Our target is the TetR family transcriptional regulator C-terminal domain-containing protein from Paraburkholderia.

Target sequence: MEVVSDYLQRFKVALDQITNRHKDAPSRLRAYAELFSLGSKDEMFPLCTALAAELGALPERMRTQTVQFFNIHLAWLEKILDIGSDKNELELTSTPEEAAITLLSALEGGAVVGWALSKPEIVPIGFHAIVKLWSQAE

Starting antibody Fv, numbered sequentially along each chain: VH: QVQLQQPGAEVVKPGASVRLSCKASGYDFTNFKINWVKQRPGQGLEWIGNISLRYLIINHNEKFKSKATLTADTSSSTAYMQLSSLTSDDSAVYYCARLERKKYALDYWGQGTTLTVSS VL: DVQMTQSPASLSVSVGETVTITCRASENAGNRLAWYQQKQGKSPQLLVYAASNLEAGVPSRFSGSGSGTQYSLKINSLQSEDFGSYYCQHSVASEVTFGSGTKLEIK

Co-folded model of the target and the binder:
């Protein structure tokens, strides 16, 4: 319980740092994905992915923290995508909320596949491909 | 006709919790965010947070993150805000309001619920 | 992230006068700026959205203007029903910020 709470607080700080260190949405999204890819020792992202698969069996506090974990991701992604679309840095094919769900789903799916194959380089591939697609002005 | 219905008043004791409701009608509830706004007597407007009713994505003002819990029931077109560990500072009028994305504005407001925290 | 500084905090004016209320954003607000009127004991009501667009049903004596970091609400030829409080507001998808408010009182 307290370990997850401490992680969520540090993760919020990391997201704020990404927002402040980068000047556009593609750069912010790329840096976000790097938190979960090569060289990462982040065990909470895989843990929360596994807990989401078993939500119905979890104690209420753990279920709540798992939901909070995913909400922190989605809220930040939505904000970055909305600002990026407004500044014409991205061309979205859906609402910022739906785009956030698309990106997080790609990252989560990449995590599952990367784990199964013992190939951590797979984790961010779908995410980056989507960001690249939305970043092109065609 | 867009309407956001809120109960007029709630009286609760310090330390308790309360759940405030906001029932929407007259539009497709799931296409909009519901925002919650606090106004203490004689004070300005203070944003608490919002919830997307289609996807249940929640954004909080950090000031209220531990105080307010936002939920919704899409089948009843009702948004909820639970306020915990109530003190006299929580005595205020609480509004719900609909965010119109294309206007970047709160185009419809509930009548507000007056919360009184009294020993 | 964007902070809104609203001035003046209060005004005492007479019916028929012209009033201007200003709102300064801490950074470029991108014209995502709205104005609200709140009469005593009532909910706020949207007046202006996207800096300069009047909401349906709002009298033409109200107008909004500005861009970047500087925005204004103007009320021409004040009517008795215009007294109350006025708030500016900035919004990005995940955050809403209100100005501190301007109380408009009858002289």
């Amino acid at each position: 319980m307290e370990v997850v709470s401490d992680y969520l607080q540090r993760f919020k700080v990391a997201l704020d740092q990404i927002t402040n260190r980068h000047k556009d949405a593609p750069s912010r999204l790329r840096a976000y994905a790097e938190l979960f890819s090569l060289g990462s020792k982040d065990e909470m992202f895989p843990l929360c992915t596994a807990l989401a698969a078993e939500l119905g069996a979890l104690p209420e506090r753990m279920r709540t923290q798992t939901v909070q974990f995913f909400n922190i991701h989605l809220a930040w992604l939505e904000k970055i995508l909305d600002i990026g679309s407004d500044k014409n840095e991205l061309e979205l094919t859906s609402t910022p909320e739906e785009a956030a769900i698309t990106l997080l789903s790609a990252l989560e799916g990449g995590a599952v596949v990367g784990w199964a194959l013992s190939k951590p380089e797979i984790v961010p591939i779908g995410f980056h491909a989507i960001v690249k697609l939305w970043s092109q002005a065609e | 006709q867009v309407q956001l219905q809120q109960p007029g008043a709630e009286v609760v004791k310090p330390g308790a919790s309360v759940r405030l409701s906001c029932k929407a009608s007259g539009y497709d509830f799931t296409n909009f965010k519901i925002n919650w706004v606090k106004q203490r007597p004689g004070q300005g407007l203070e944003w608490i947070g919002n919830i997307s009713l289609r996807y249940l994505i929640i954004n909080h003002n950090e000031k209220f993150k531990s105080k307010a819990t936002l939920t919704a029931d899409t089948s009843s077109s009702t948004a909820y805000m639970q306020l915990s560990s109530l003190t006299s500072d929580d005595s205020a009028v609480y509004y719900c309001a609909r965010l119109e994305r294309k206007k970047y504005a709160l185009d419809y407001w509930g009548q507000g619920t007056t919360l009184t925290v009294s020993s | 992230d964007v902070q809104m500084t609203q001035s003046p905090a209060s005004l005492s004016v007479s019916v028929g006068e012209t009033v201007t209320i200003t709102c300064r954003a801490s950074e470029n607000a991108g014209n995502r700026l709205a104005w609200y009127q709140q009469k005593q004991g009532k909910s706020p009501q949207l007046l202006v959205y996207a800096a300069s667009n009047l909401e349906a049903g709002v009298p033409s004596r109200f107008s909004g203007s500005g861009s970047g970091t500087q925005y204004s609400l103007k009320i021409n030829s004040l009517q008795s029903e215009d007294f109350g409080s006025y708030y500016c507001q900035h919004s990005v998808a995940s955050e809403v910020t209100f100005g501190s408010g301007t109380k408009l009182e009858i002289k």

Every structure and binding outcome here is a computer prediction, not a measurement.

## Candidate 1

We begin with VL G30->N/V92->L/E95->G, and the predicted effect on binding is favorable. VL G30 had no steady contact, whereas asparagine hydrogen-bonds to target D86. The leucine lies against target D82, where valine touched I83. Glycine gives up a salt bridge to target K79, but VL D1 picks one up, and VH N59 gains a hydrogen bond to target E78. We cannot divide the credit, and all three replacements enter the running best.

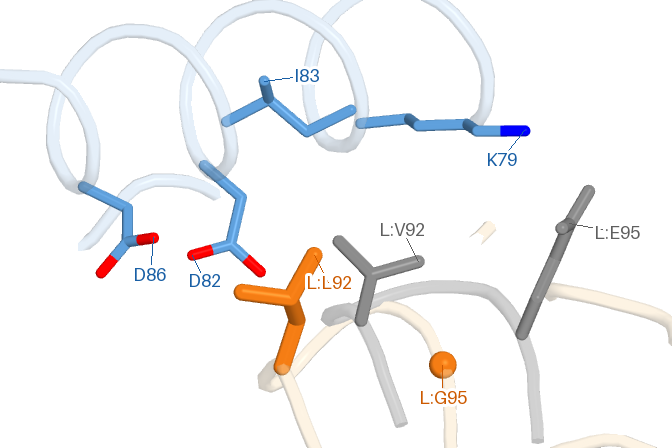
VL V92->L/E95->G beside target K79, D82, I83 and D86, with old side chains gray, new ones orange and target residues blue. Here and below, any dashes link polar atoms that lie close in one sampled model; the discussion ignores those that don't recur across predictions.

## Candidate 2

The VH S52->R/VL R32->S/VL S94->T variant is predicted to bind far less avidly than the running best. It cannot be placed reliably on the target, so we reason from the old contacts. VH S52 hydrogen-bonded to target E97, VL R32 paired with target D82 and D86, and VL S94 hydrogen-bonded to D82. Either serine's site may be too tight for a larger residue.

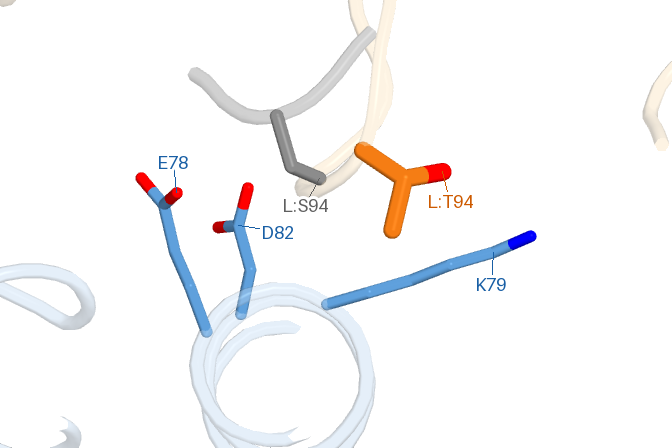
VL S94->T, overlaid on the earlier pose, near target E78, K79 and D82.

## Candidate 3

With VH S52->I/VH I57->F/VL S94->R, the binder is expected to bind much less avidly. No dependable binding mode emerges. Both serines lose their hydrogen-bonding hydroxyls, and a ring replaces VH I57, which nestled among target L74, A75, E97 and I101. Crowding is a plausible cause.

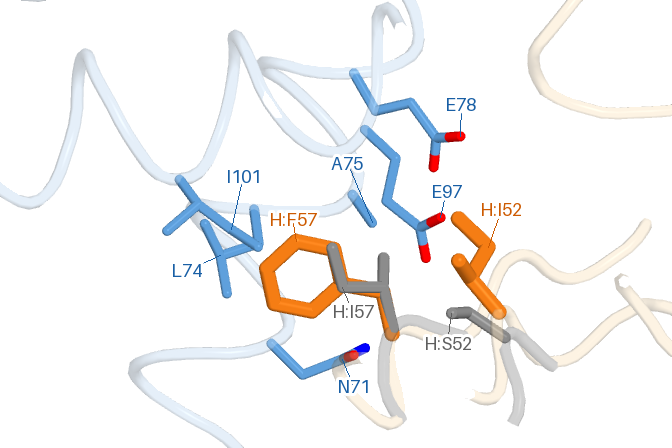
VH I57->F/S52->I on the earlier pose, with target L74, A75, E97 and I101.

## Candidate 4

Between the running best and VH I57->A/VL L92->F/VL S94->K, the predicted better binder is the running best, by a wide margin. The variant's position is uncertain. Alanine would leave the largely hydrophobic patch under VH I57 underfilled, while both VL replacements add bulk beside target D82.

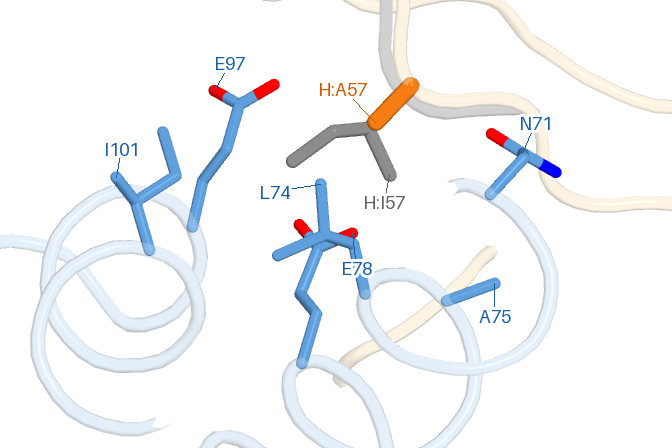
VH I57->A, superimposed on the earlier pose, facing target L74, A75, E97 and I101.

## Candidate 5

The VH L53->P/VL A93->G variant is predicted to bind more tightly than the running best. The contacts do not really explain it. VH position 53 has no steady contact before or after, and VL position 93 keeps its backbone hydrogen bond to target D82. VL S94 settles against D82, but VH S52 and VL R32 lose their bonds to target E97 and D82, respectively. Proline and glycine may act through loop shape. We carry both forward.

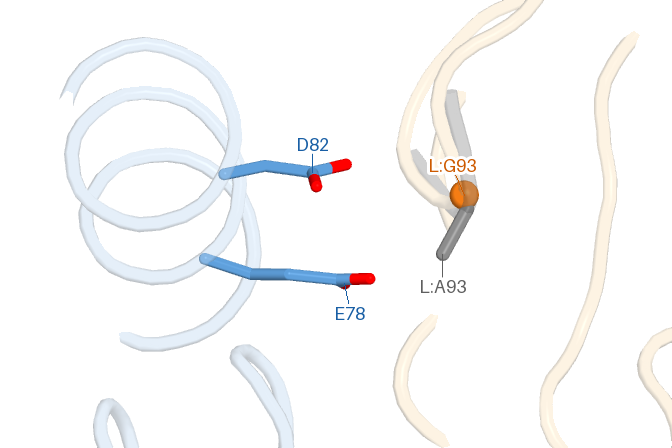
VL A93->G next to target E78 and D82.

## Candidate 6

For VH Y55->R/VL S94->G, the computed verdict on binding is strongly unfavorable. Arginine covers target E97, E98 and I101 as tyrosine did, and forms salt bridges with both glutamates. Glycine, however, only grazes target E78 and D82, where serine fitted closely and hydrogen-bonded to D82. I suspect the missing serine, though the tyrosine ring may matter too. New salt bridges do not guarantee a better design.

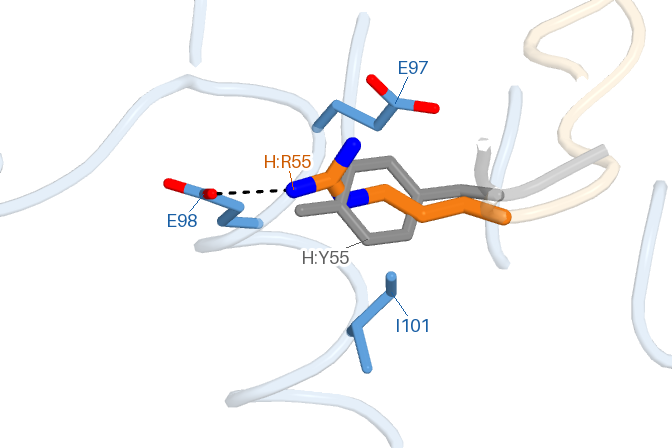
VH Y55->R against target E97, E98 and I101.

## Candidate 7

The VH K33->Y/VL N30->D/VL R32->F variant is expected to bind far more weakly than the running best. Its docking is unresolved. VH K33 formed salt bridges with target E78 and E97, and VL R32 with target D86. Both positive charges disappear, and a negative one replaces the asparagine that bonded to D86, probably a poor match for this acidic surface.

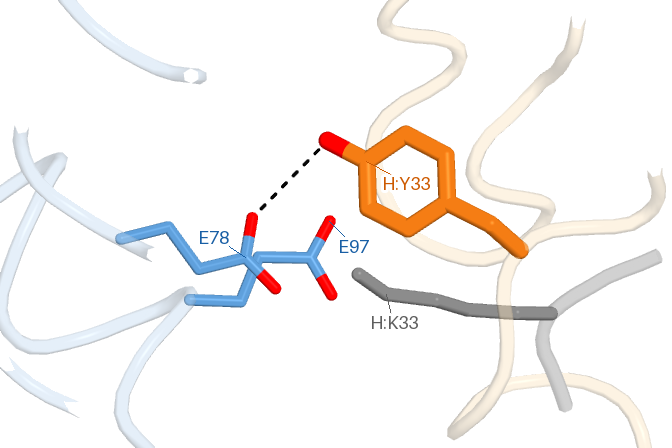
VH K33->Y with target E78 and E97.

## Candidate 8

With VH I57->S/VL L92->F/VL G93->D, we expect much weaker binding. The prediction settles on no clear arrangement. Serine removes hydrophobic bulk from beside target L74 and I101, phenylalanine may not fit where leucine lay along target D82, I83 and D86, and aspartate could repel D82.

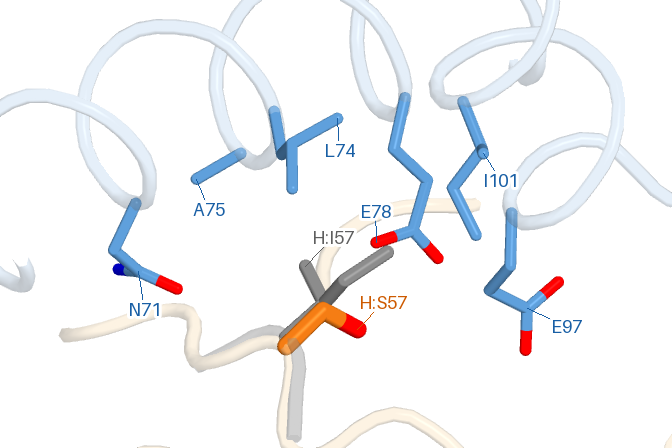
VH I57->S, mapped onto the earlier pose, near target L74, A75, E97 and I101.

## Candidate 9

Set VH Y55->D/VH I58->M/VL N30->T against the running best, and the running best is by far the better predicted binder. Aspartate still touches target I101, but loses tyrosine's contacts with E97 and E98, whose charge it shares. Methionine keeps the backbone bond to target N71 and adds some packing. Threonine still hydrogen-bonds to target D86, though no longer to its backbone. Losing the tyrosine seems the likeliest cost.

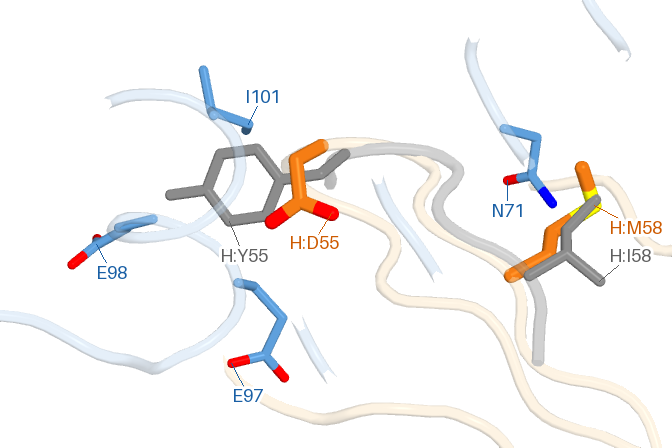
VH Y55->D/I58->M beside target N71, E97, E98 and I101.

## Candidate 10

The VH I57->S/VL R32->D/VL L92->I variant is predicted to bind much less tightly than the running best. We get no trustworthy complex. VH position 57 again loses its hydrophobic side chain, VL position 92 changes shape, and the salt bridge from VL R32 to target D86 would become a meeting of like charges.

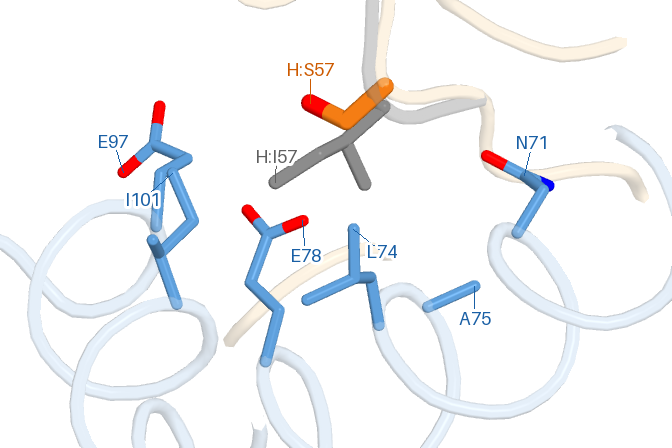
VH I57->S, shown on the earlier pose, opposite target L74, A75, E97 and I101.

## Candidate 11

For VH R101->G/VL R32->K/VL G93->F, the predicted effect on binding is favorable. Phenylalanine keeps the backbone bond to target D82 and now rests against D82 and P96, and proline is a good partner for an aromatic ring. Lysine preserves the salt bridge to target D86 and also packs against it. Glycine surrenders arginine's salt bridge to target E97, while VH S52 regains its hydrogen bond there. The added packing may outweigh the loss, and all three replacements join the running best.

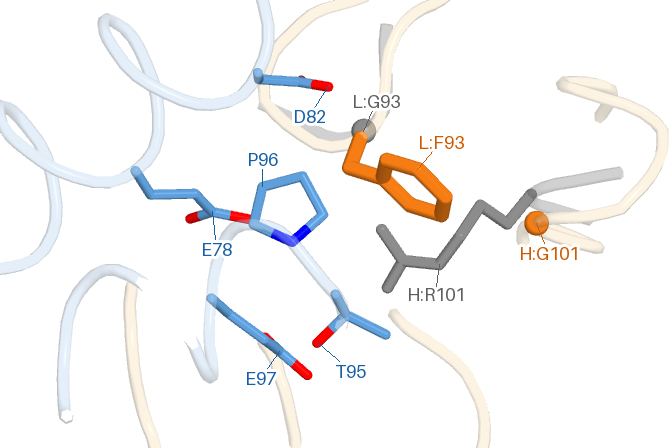
VL G93->F and VH R101->G with target D82, P96 and E97.

## Candidate 12

The VH I57->Y/VL L92->F/VL S94->K variant is expected to bind far less avidly than the running best. Where it would sit is unclear. Each replacement enlarges a residue already in close contact, VH I57 with target L74, E97 and I101, and the VL pair with target D82. Lysine's charge suits that aspartate, but there may be no room for it.

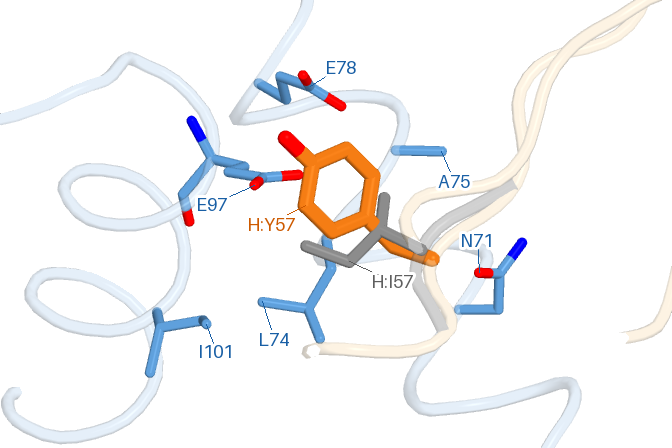
VH I57->Y, placed on the earlier pose, beside target L74, E97 and I101.

## Candidate 13

With VH N59->I/VL L92->I/VL F93->T, the binder is predicted to bind less avidly. VH position 59 trades its hydrogen bond to target E78 for packing against A75 and E78. Isoleucine at VL position 92 reaches the same target residues as leucine. Threonine adds a hydrogen bond to target D82 but gives up the ring's contact with D82 and P96. Either trade could be responsible.

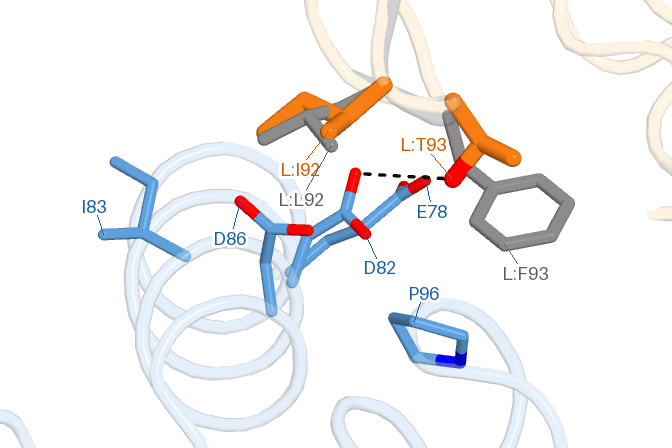
VL L92->I/F93->T along target D82, I83, D86 and P96.

## Candidate 14

Of the running best and VL L92->K/F93->R, the running best is predicted to bind far better. Yet lysine retains leucine's contacts with target D82, I83 and D86, and arginine reaches target T95, P96 and E97, forming a salt bridge with E97. Meanwhile, VH S52 loses its bond to E97, and VH I57 slips off target I101. The contacts hardly account for so large a drop, though burying charges may be costly here.

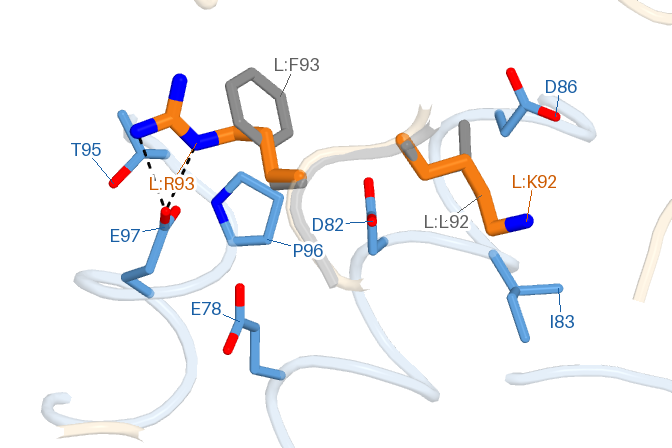
VL L92->K/F93->R with target D82, I83, D86, P96 and E97.

## Candidate 15

The VH I57->K/VH I58->F/VL L92->Y variant is predicted to bind much less tightly than the running best. No convincing fit is found. Lysine would bring charge to target L74 and I101, and tyrosine would add bulk by target I83. VH I58 bonded to target N71 through its backbone, so its replacement is harder to judge.

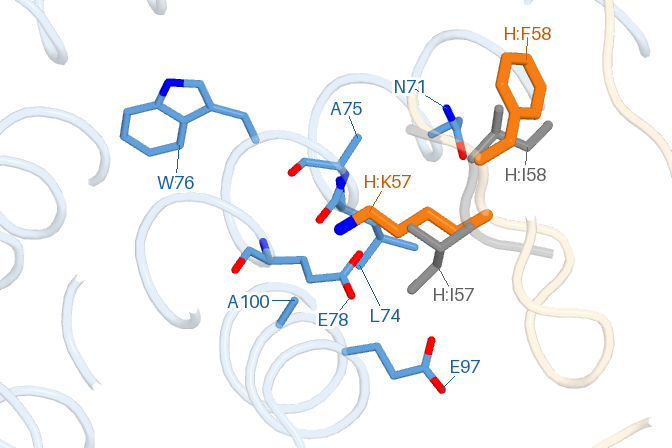
VH I57->K/I58->F, laid over the earlier pose, near target N71, L74, A75 and E97.

## Candidate 16

For VH L56->G/VL F93->L/VL V96->A, the computed effect on binding is neutral. VH position 56 merely brushes target N71 either way, and VL position 96 has no steady contact. Leucine reproduces phenylalanine's backbone bond to target D82 and its packing against D82 and P96, so another hydrophobic residue can apparently serve. The running best stands.

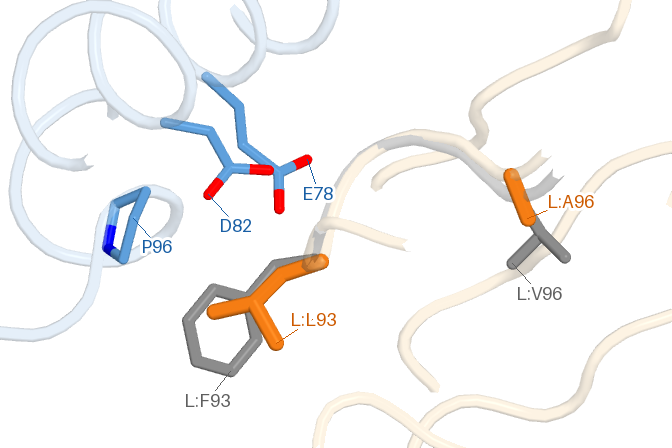
VL F93->L/V96->A near target E78, D82 and P96.

## Candidate 17

The VL K32->R/F93->L variant is predicted to bind less avidly than the running best. Arginine contacts target D86 just as lysine did. Leucine keeps the backbone bond to target D82 and still reaches P96, but this time does not pack against D82. Since leucine was tolerated in candidate 16, lysine may be preferable at VL position 32, although the accompanying replacements differ.

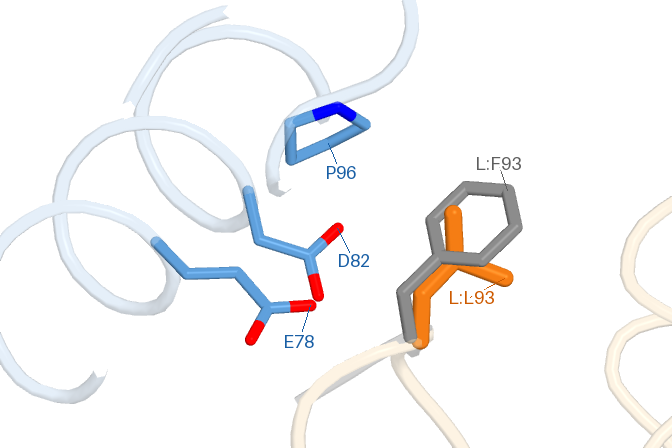
VL F93->L with target E78, D82 and P96.

## What this target wants

The best design overall is candidate 11, predicted to bind far better than the start. It carries VH L53->P/R101->G and VL G30->N/R32->K/V92->L/A93->F/E95->G.

Final sequence: VH: QVQLQQPGAEVVKPGASVRLSCKASGYDFTNFKINWVKQRPGQGLEWIGNISPRYLIINHNEKFKSKATLTADTSSSTAYMQLSSLTSDDSAVYYCARLEGKKYALDYWGQGTTLTVSS VL: DVQMTQSPASLSVSVGETVTITCRASENANNKLAWYQQKQGKSPQLLVYAASNLEAGVPSRFSGSGSGTQYSLKINSLQSEDFGSYYCQHSLFSGVTFGSGTKLEIK

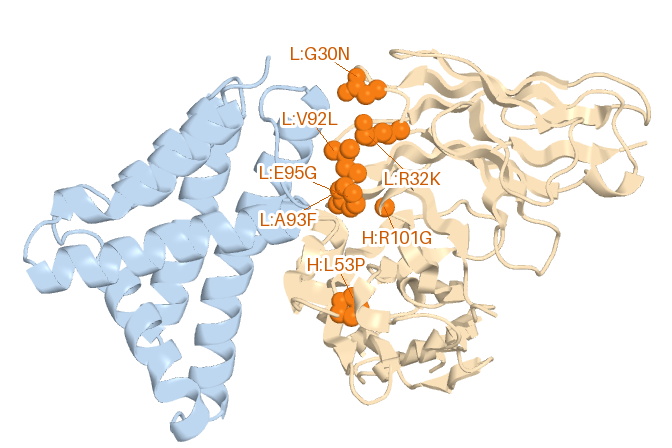
The final complex, with the target pale blue, the binder pale orange and side chains that differ from the start as orange spheres.

Because the replacements always came in groups, preferences at single positions remain inferences. The predictions favor meeting this acidic, helical surface with well-placed positive charges: VH K33 at target E78 and E97, and VL K32 at target D86. They also favor small, neutral hydrogen-bond donors: VH S52 at target E97, VH N59 at E78, VL N30 at D86 and VL S94 at D82.

For packing, they favor VH Y55 over target E97, E98 and I101, VH I57 against L74 and I101, VL L92 along D82, I83 and D86, and a sizable hydrophobic residue at VL position 93, reaching P96. Every candidate that altered VH I57 or VL S94 fares far worse, so both are best left alone. The predictions also argue against rings at VL position 92, aspartates facing the target's acids, and trading close-fitting neutral side chains for lysine or arginine merely because a negative charge lies nearby.